A protein surface that mixes aromatic rings, charged side chains and exposed backbone poses an awkward chemical problem: a binder has to cover the greasy parts without stranding polar groups that were content in water. This site on SsrA-binding protein was such a surface, and the starting design, an 82-residue minibinder, met it with two helices. All structures and binding effects described here were computed, not measured.

Target sequence: MSKKNSKNKAGSNTIALNRSARHEYFIEEKIEAGLSLQGWEVKSLRAGKANISEAYVIFRDGEAYLFGSSFLPLQAASSHVVCDPTRTRKLLLSRRELDKLESLIARQGYTVVPLALYWKQCWVKVEIGLVKGKKEHDKREDTKAREWDREKARIMKNKHRG

Starting binder: SIPVQRAIDILRRNHRRLKEFLGLDLRLRIRPSPEARLDVEVRGPSGKIERFSGKILPGDRLSRSAFYDLKMKFFRAINLVQ

The two are predicted to dock like this:
Amino acid sequence: MSKKNSKNKAGSNTIALNRSARHEYFIEEKIEAGLSLQGWEVKSLRAGKANISEAYVIFRDGEAYLFGSSFLPLQAASSHVVCDPTRTRKLLLSRRELDKLESLIARQGYTVVPLALYWKQCWVKVEIGLVKGKKEHDKREDTKAREWDREKARIMKNKHRG
Amino acid sequence: SIPVQRAIDILRRNHRRLKEFLGLDLRLRIRPSPEARLDVEVRGPSGKIERFSGKILPGDRLSRSAFYDLKMKFFRAINLVQ
């Protein structure tokens, strides 16, 4: 049976999308992270009960956390335990990835937001985006253009042919 | 556009958890004159402070671009004030 493609912004493994992030931010880079979950959260995600539209990534003590995501407990899960829909959830990234992201946030005007939540085999993954505000991005592009123009002028002065 | 109060509610949504997890303190203030603005202050446990604001339009609203600019600055501030 062919897959339905008429609403296709995401594959069949997609749990949730942050649609506004693509529209409202400039996305410089996308990185795949793991996510540390409790049992009831896995069940909620299998039912597609997640919202990441107002979520963001915070860094503390060399680790990254998904903050402000909402996983709605299923009725069966809620009868077992008190479930915090907006629990702070640890993102699973390599040390290299963590160091890179923290450096870029500190020095380059970026932040990190979740873009998508999806299944990869039996694991939940989060696509996180290194993003800028579009106004801040436009300002930096103007600066780069000036630096490029200056560099071109210096290169042209150093040409000695003719 | 978005009502200013809705923007405030969204920015404050996780304030208690941010305070518990990071020791952050979030202060929001509407400044009425001469151009109305929503002022945001984020104070970290180190004493570092980030301040920023957004222009409030007639009818107590923020433009869509102003709201997302405030969110971007807020997300950055959370990480910068540690």

## Design 1: Two leucines

Benchmarked against the starting design, Phe21→Leu/Phe75→Leu ranked about equally for predicted binding. In the binder's first helix, Leu21 kept a backbone hydrogen bond to target Arg60 but lost touch with Ile58 and Tyr65. In the second, Leu75 still met target Tyr56 and Thr111. The binder repositioned, and leucine apparently supplied enough nonpolar surface. Neither mutation was kept.

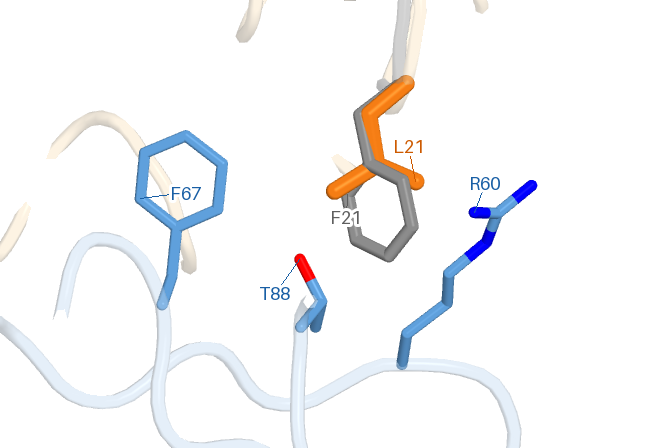
Phe21→Leu beside target Arg60, Phe67 and Thr88, with the old binder overlaid on the new pose (old side chain gray, new orange, target blue). Each close-up shows one of several predicted models, with close polar atoms joined by dashes; the text follows the consensus of the predictions, so the two can differ.

## Design 2: Positions 17 and 72

After Arg17→Glu/Met72→Ala, the binder was predicted to hold the target more tightly. Glu17 gave up arginine's salt bridge to target Asp84 and hydrogen bond to Thr86. Met72 had stretched across target Tyr25, Thr111 and Val131 through Gly133, whereas alanine touched only Tyr25. Shedding bulk may have let the second helix settle closer, though neither mutation was tested alone. This became the working design.

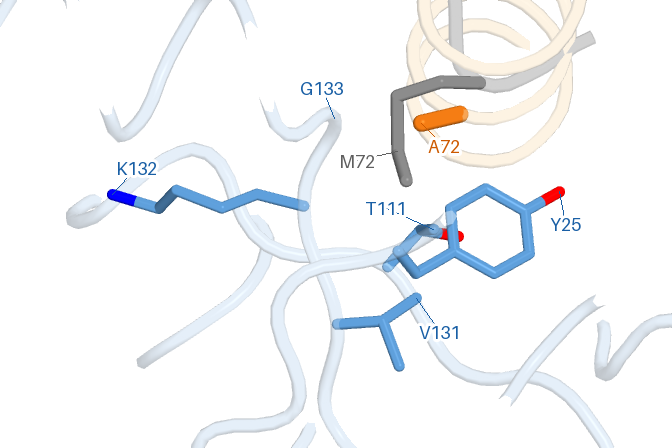
Met72→Ala with target Tyr25, Thr111 and Val131 through Gly133.

## Design 3: Positions 21 and 76

For Phe21→Tyr/Arg76→Ile, the predicted change in binding was a decrease. Tyr21 lost the backbone hydrogen bond to target Arg60. In the second helix, Ile76 could not replace arginine's hydrogen bonds to the backbone of target Ile105 and Ala106, and the binder moved. Either mutation could have been responsible, and both were dropped.

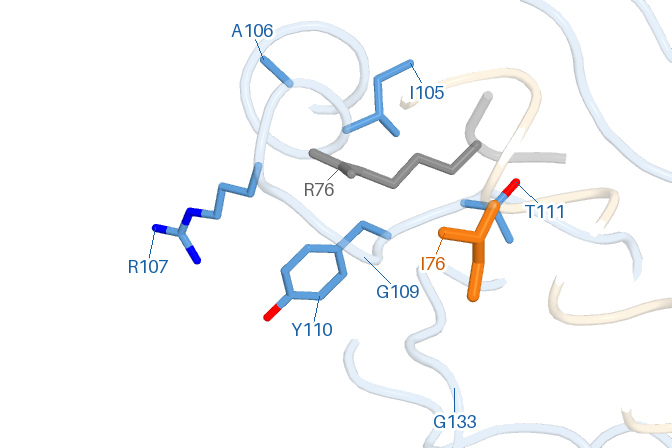
Arg76→Ile with target Ile105, Ala106, Gly109 and Thr111.

## Design 4: Positions 17 and 36

Glu17→Arg/Ala36→Asn boosted predicted affinity. The restored Arg17 still lay against target Phe67 and donated a hydrogen bond to the Thr86 backbone, which glutamate could not do. Asn36, on a binder strand, made no lasting target contact. That points toward the arginine without isolating it. Both mutations entered the working design.

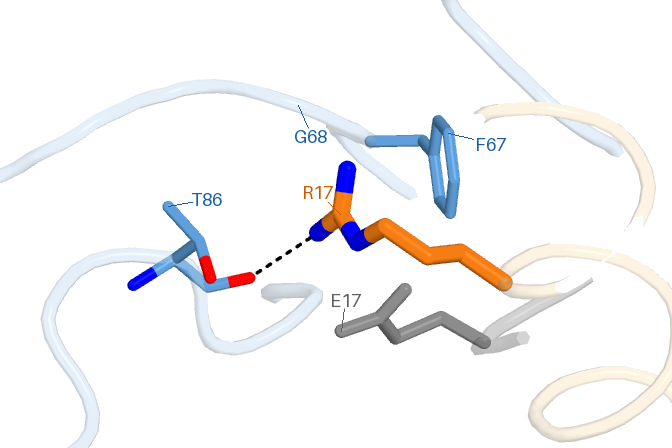
Glu17→Arg with target Phe67, Gly68 and Thr86.

## Design 5: Positions 69 and 73

In the prediction, Asp69→His/Lys73→Phe performed on a par with the working design. His69 added hydrogen bonds to the backbone of target Lys134 and Lys135, while Phe73 only grazed Thr111. Binder Arg76 lost its bonds to target Ile105 and Ala106, perhaps offsetting the additions. The working design stayed as it was.

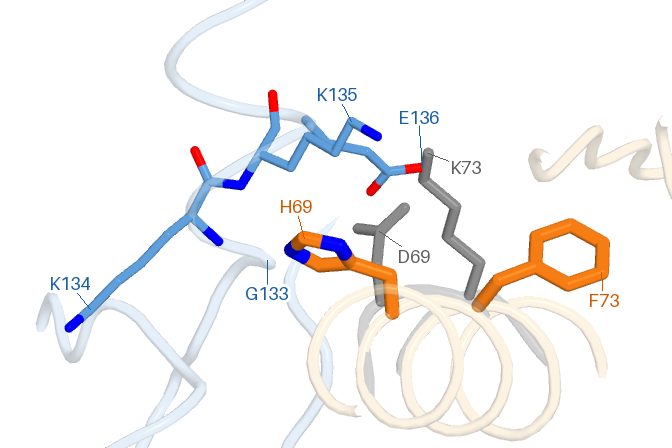
Asp69→His/Lys73→Phe with target Gly133 through Glu136.

## Design 6: Positions 69 and 75

The computed result for Asp69→Arg/Phe75→Tyr was parity with the working design. Position 69 touched target Gly133 with either charge. Tyr75 covered target Tyr56, Ile58 and Phe67 just as phenylalanine had, so its hydroxyl seemed to add nothing. Neither mutation was adopted.

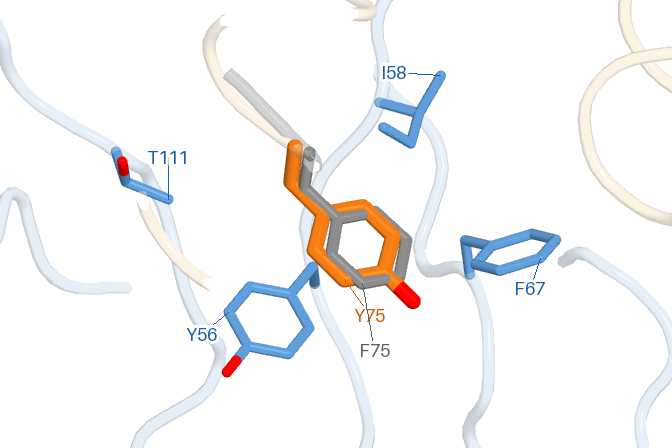
Phe75→Tyr with target Tyr56, Ile58, Phe67 and Thr111.

## Design 7: Two lysines

Ser65→Lys/Arg76→Lys ranked level with the working design for predicted binding. Lys65 reached target Lys134. Lys76 exchanged the bonds to target Ile105 and Ala106 for one to the Gly109 backbone and a salt bridge with Glu136. A flexible cation could apparently find other partners here, but the pair was not kept.

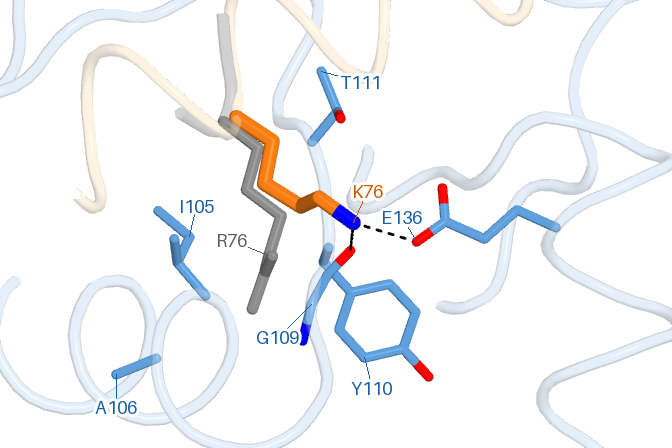
Arg76→Lys with target Ile105, Ala106, Gly109 and Glu136.

## Design 8: Tyrosine and methionine

With Phe75→Tyr/Arg76→Met, the binder was expected to hold on about as tightly as the working design, which remained in place. Tyr75 preserved the ring's contacts. Met76 lay along target Gly109 and Tyr110 without arginine's hydrogen bonds, suggesting those bonds were dispensable.

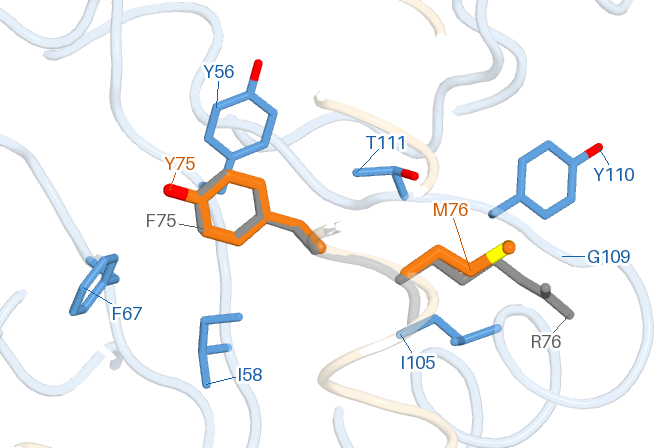
Phe75→Tyr/Arg76→Met with target Tyr56, Ile58, Phe67, Gly109 and Tyr110.

## Design 9: Positions 68 and 76

Tyr68→Met/Arg76→Lys brought no appreciable change in predicted binding and was set aside. Met68, in the second helix, lost tyrosine's hydrogen bond to target Ser20 but still covered Ser20, Glu24 and Tyr25. Lys76 again bonded to the target's Gly109 backbone. Coverage at position 68 seemed to matter more than the hydroxyl.

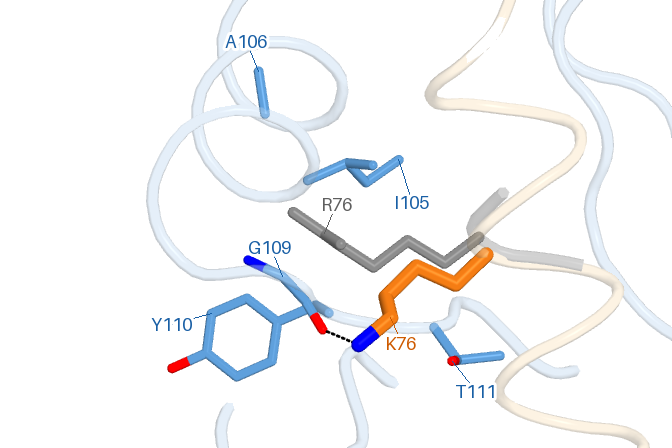
Arg76→Lys with target Ile105, Ala106 and Gly109 through Thr111.

## Design 10: Positions 72 and 76

Ala72→Gly/Arg76→Phe severely compromised predicted affinity. Ala72 had sat against target Tyr25 and Thr111, with a backbone hydrogen bond to the latter; glycine merely brushed them. Phe76 lay over target Arg107 through Gly109, and the binder changed position. Glycine's poor helix propensity and the rigid ring were both plausible causes, and the pair was discarded.

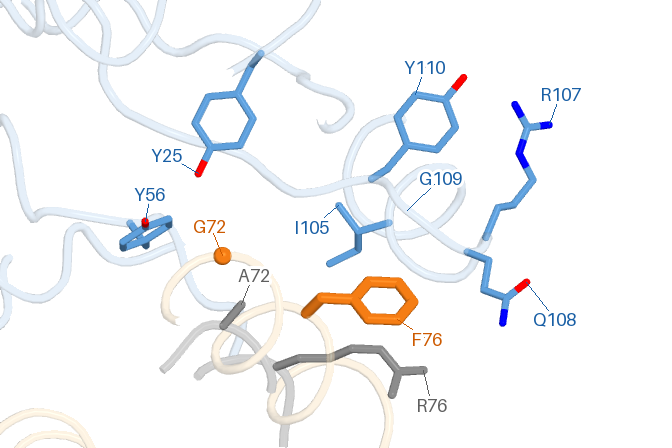
Ala72→Gly/Arg76→Phe with target Tyr25, Tyr56 and Arg107 through Gly109.

## Design 11: Positions 71 and 75

Against the target, Lys71→Glu/Phe75→Thr was predicted to perform far worse than the working design. Glu71 removed the second helix's salt bridge to target Glu54. Thr75 reached only target Tyr56, losing Ile58 and Phe67. Charge pairing and nonpolar coverage disappeared together, so their costs could not be separated. Neither mutation was retained.

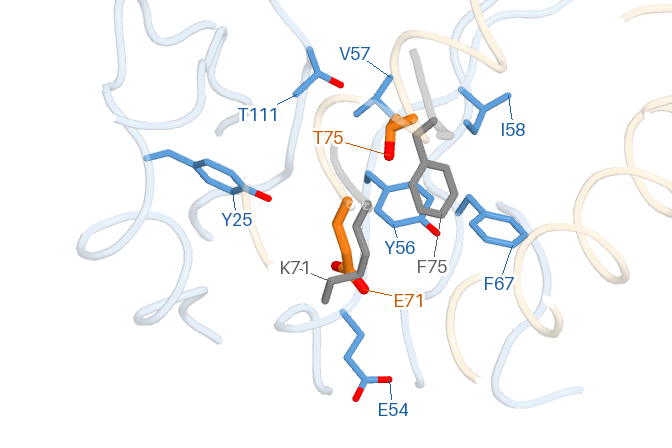
Lys71→Glu/Phe75→Thr with target Glu54, Tyr56, Ile58 and Phe67.

## Design 12: Two arginines

Leu18→Arg/Tyr68→Arg gave a large loss in computed binding and was dropped. In the first helix, Leu18 had covered target Ile58 and Phe67; arginine kept only Ile58 and brought charge to a greasy patch. Arg68 formed a salt bridge with target Glu24 but left Ser20 and Tyr25 as the binder shifted. The new ion pair apparently could not repay the lost packing.

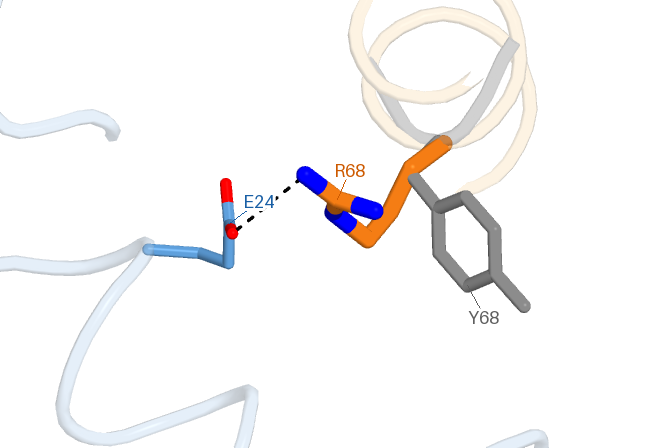
Tyr68→Arg beside target Glu24, with the old binder overlaid on the new pose.

## Design 13: Tyrosine and leucine

Phe75→Tyr/Arg76→Leu ranked about equally with the working design for predicted binding and did not replace it. Tyr75 again matched phenylalanine's contacts, while Leu76 touched only target Gly109. Since leucine was tolerated, missing hydrogen bonds at this position were unlikely to explain Design 3 by themselves.

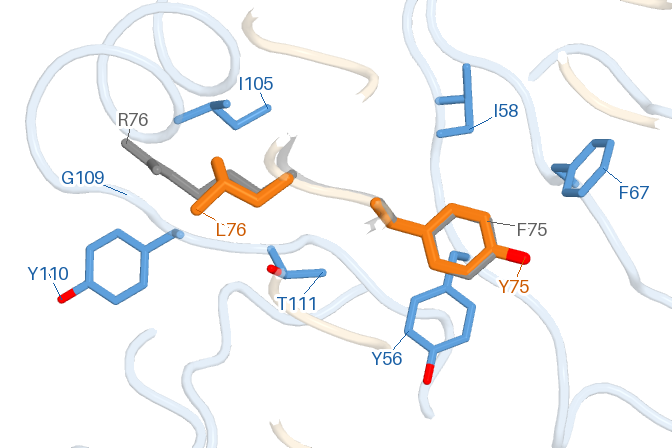
Phe75→Tyr/Arg76→Leu with target Tyr56, Ile58, Phe67 and Gly109.

## Design 14: Positions 18 and 68

After Leu18→Tyr/Tyr68→Asp, the modelled hold on the target was far looser. Tyr18 kept leucine's partners, but Asp68 lost target Ser20 and Tyr25 and put a negative charge beside Glu24. Binder Phe21 also lost its backbone bond to target Arg60. Repulsion probably contributed, though the larger residue at 18 may have too. Both mutations were left behind.

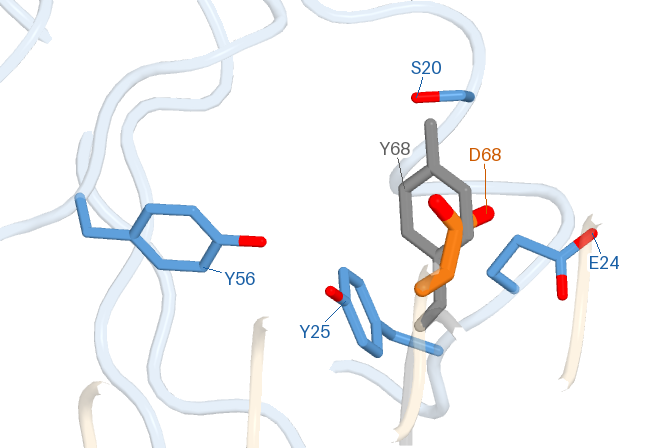
Tyr68→Asp with target Ser20, Glu24, Tyr25 and Tyr56.

## Design 15: Two glutamates

Predicted binding was essentially unchanged by Ala66→Glu/Asp69→Glu, and the working design stood. Glu66, where alanine had made no stable contact, formed a salt bridge with target Lys135. Glu69 bonded to the backbone of target Lys135 and Glu136. Such polar contacts at an interface's edge compete with water, which may explain the lack of benefit.

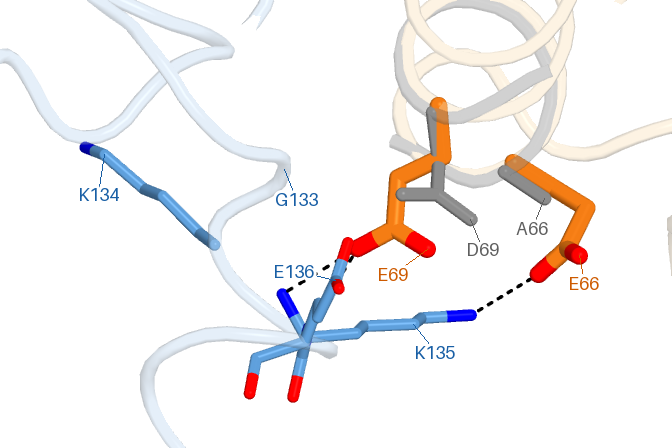
Ala66→Glu/Asp69→Glu with target Gly133 through Glu136.

## Design 16: Positions 40 and 73

Val40→Ile/Lys73→Gln left predicted affinity about where it was. Position 40, on a binder strand, had no persistent target contact with either residue, and Gln73 skimmed target Thr111 and Glu136 as lysine had. Both appeared peripheral, and neither was carried forward.

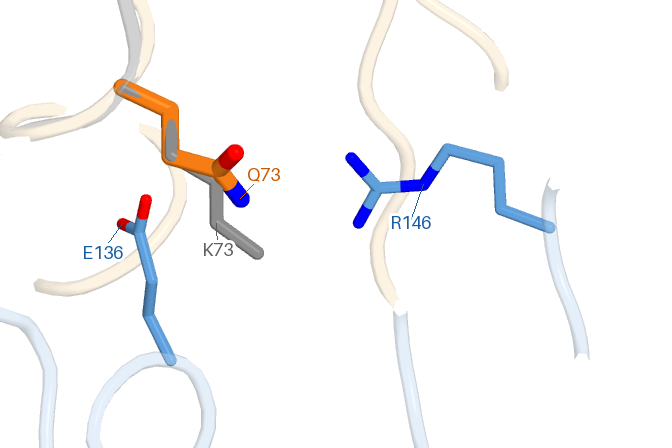
Lys73→Gln near target Glu136 and Arg146, with the old binder overlaid on the new pose.

## Design 17: Two aromatic rings

Leu18→Phe/Arg76→Tyr was predicted to perform far worse than the working design and was discarded. Phe18 still met target Ile58 and Phe67. Tyr76 left target Ile105 and Ala106 for Arg107 through Tyr110, and binder Ala72 lost its hold on target Thr111. The echo of Design 10 suggested that a ring at 76 disturbs the helix's seating, although Phe18 could share the blame.

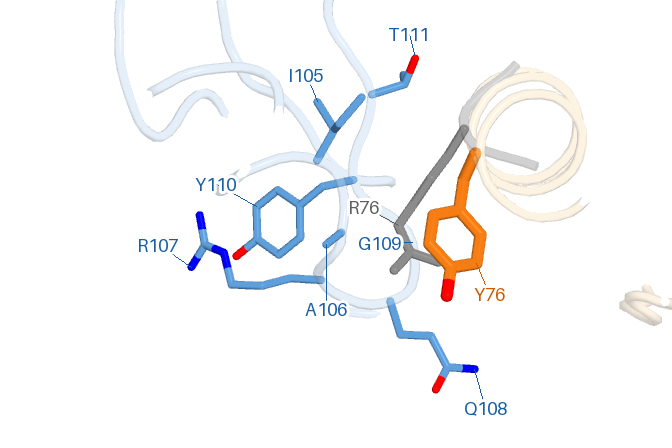
Arg76→Tyr with target Ile105 through Thr111.

## Design 18: Positions 68 and 79

The computed result for Tyr68→Arg/Asn79→Met was a loss relative to the working design, so the pair was dropped. Arg68 paired with target Glu24 while binder Arg64 lost its own salt bridge there, suggesting competition. Near the end of the second helix, Met79 could not reproduce asparagine's hydrogen bonds to the backbone of target Val57 and Phe59. The binder also shifted.

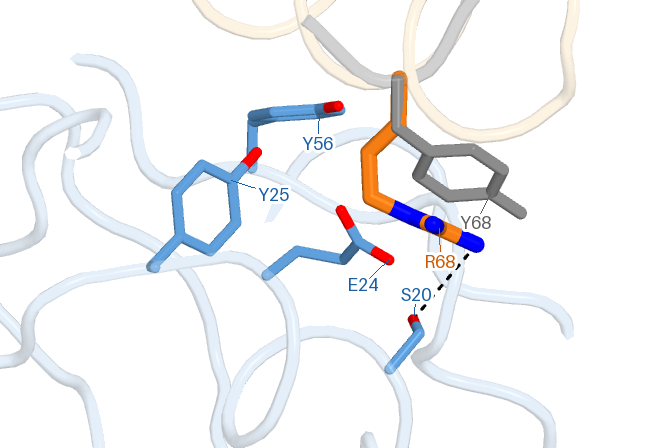
Tyr68→Arg with target Ser20, Glu24, Tyr25 and Tyr56, with the old binder overlaid on the new pose.

## What the predictions favor

The best overall was Design 4, with a confidently modelled interface and far better predicted binding than the start. Because position 17 had returned to arginine, it differed from the start only by Ala36→Asn/Met72→Ala.

Final binder: SIPVQRAIDILRRNHRRLKEFLGLDLRLRIRPSPENRLDVEVRGPSGKIERFSGKILPGDRLSRSAFYDLKAKFFRAINLVQ

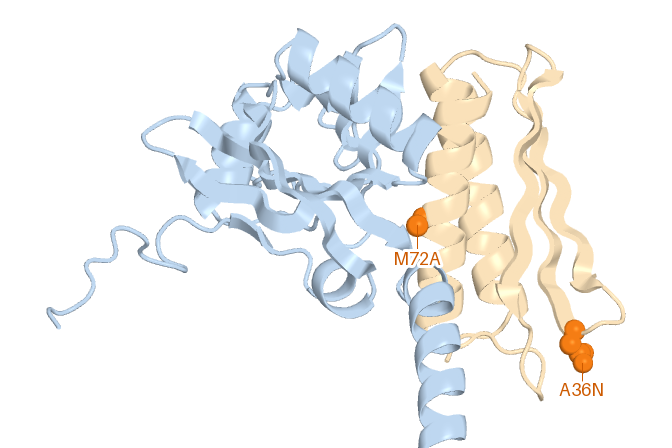
The final complex, with the target pale blue, the binder pale orange and side chains that differ from the start as orange spheres.

Mutations always came in pairs, so preferences at single positions remain inferences. The predictions favored nonpolar coverage of target Tyr56, Ile58 and Phe67, supplied by binder Leu18, Leu22 and a sizeable hydrophobic residue at 75, with Phe21 alongside at target Arg60 and Tyr65. They favored a small helix-forming alanine at 72, against target Tyr25 and Thr111, and a large uncharged side chain at 68, either tyrosine or methionine.

Around that core, the favored design placed Arg17 at the target's Thr86 backbone, Arg64 at Glu24, Lys71 at Glu54, and Asn79 at the Val57 and Phe59 backbone. Binder position 76 accepted arginine, lysine, methionine or leucine, while extra polar contacts from 66 and 69 brought no predicted gain.

The substitutions to avoid were those seen only in designs with weaker predicted binding: charge at 68, larger residues at 18, rings or isoleucine at 76, glycine at 72, glutamate at 71, threonine at 75, tyrosine at 21 and methionine at 79.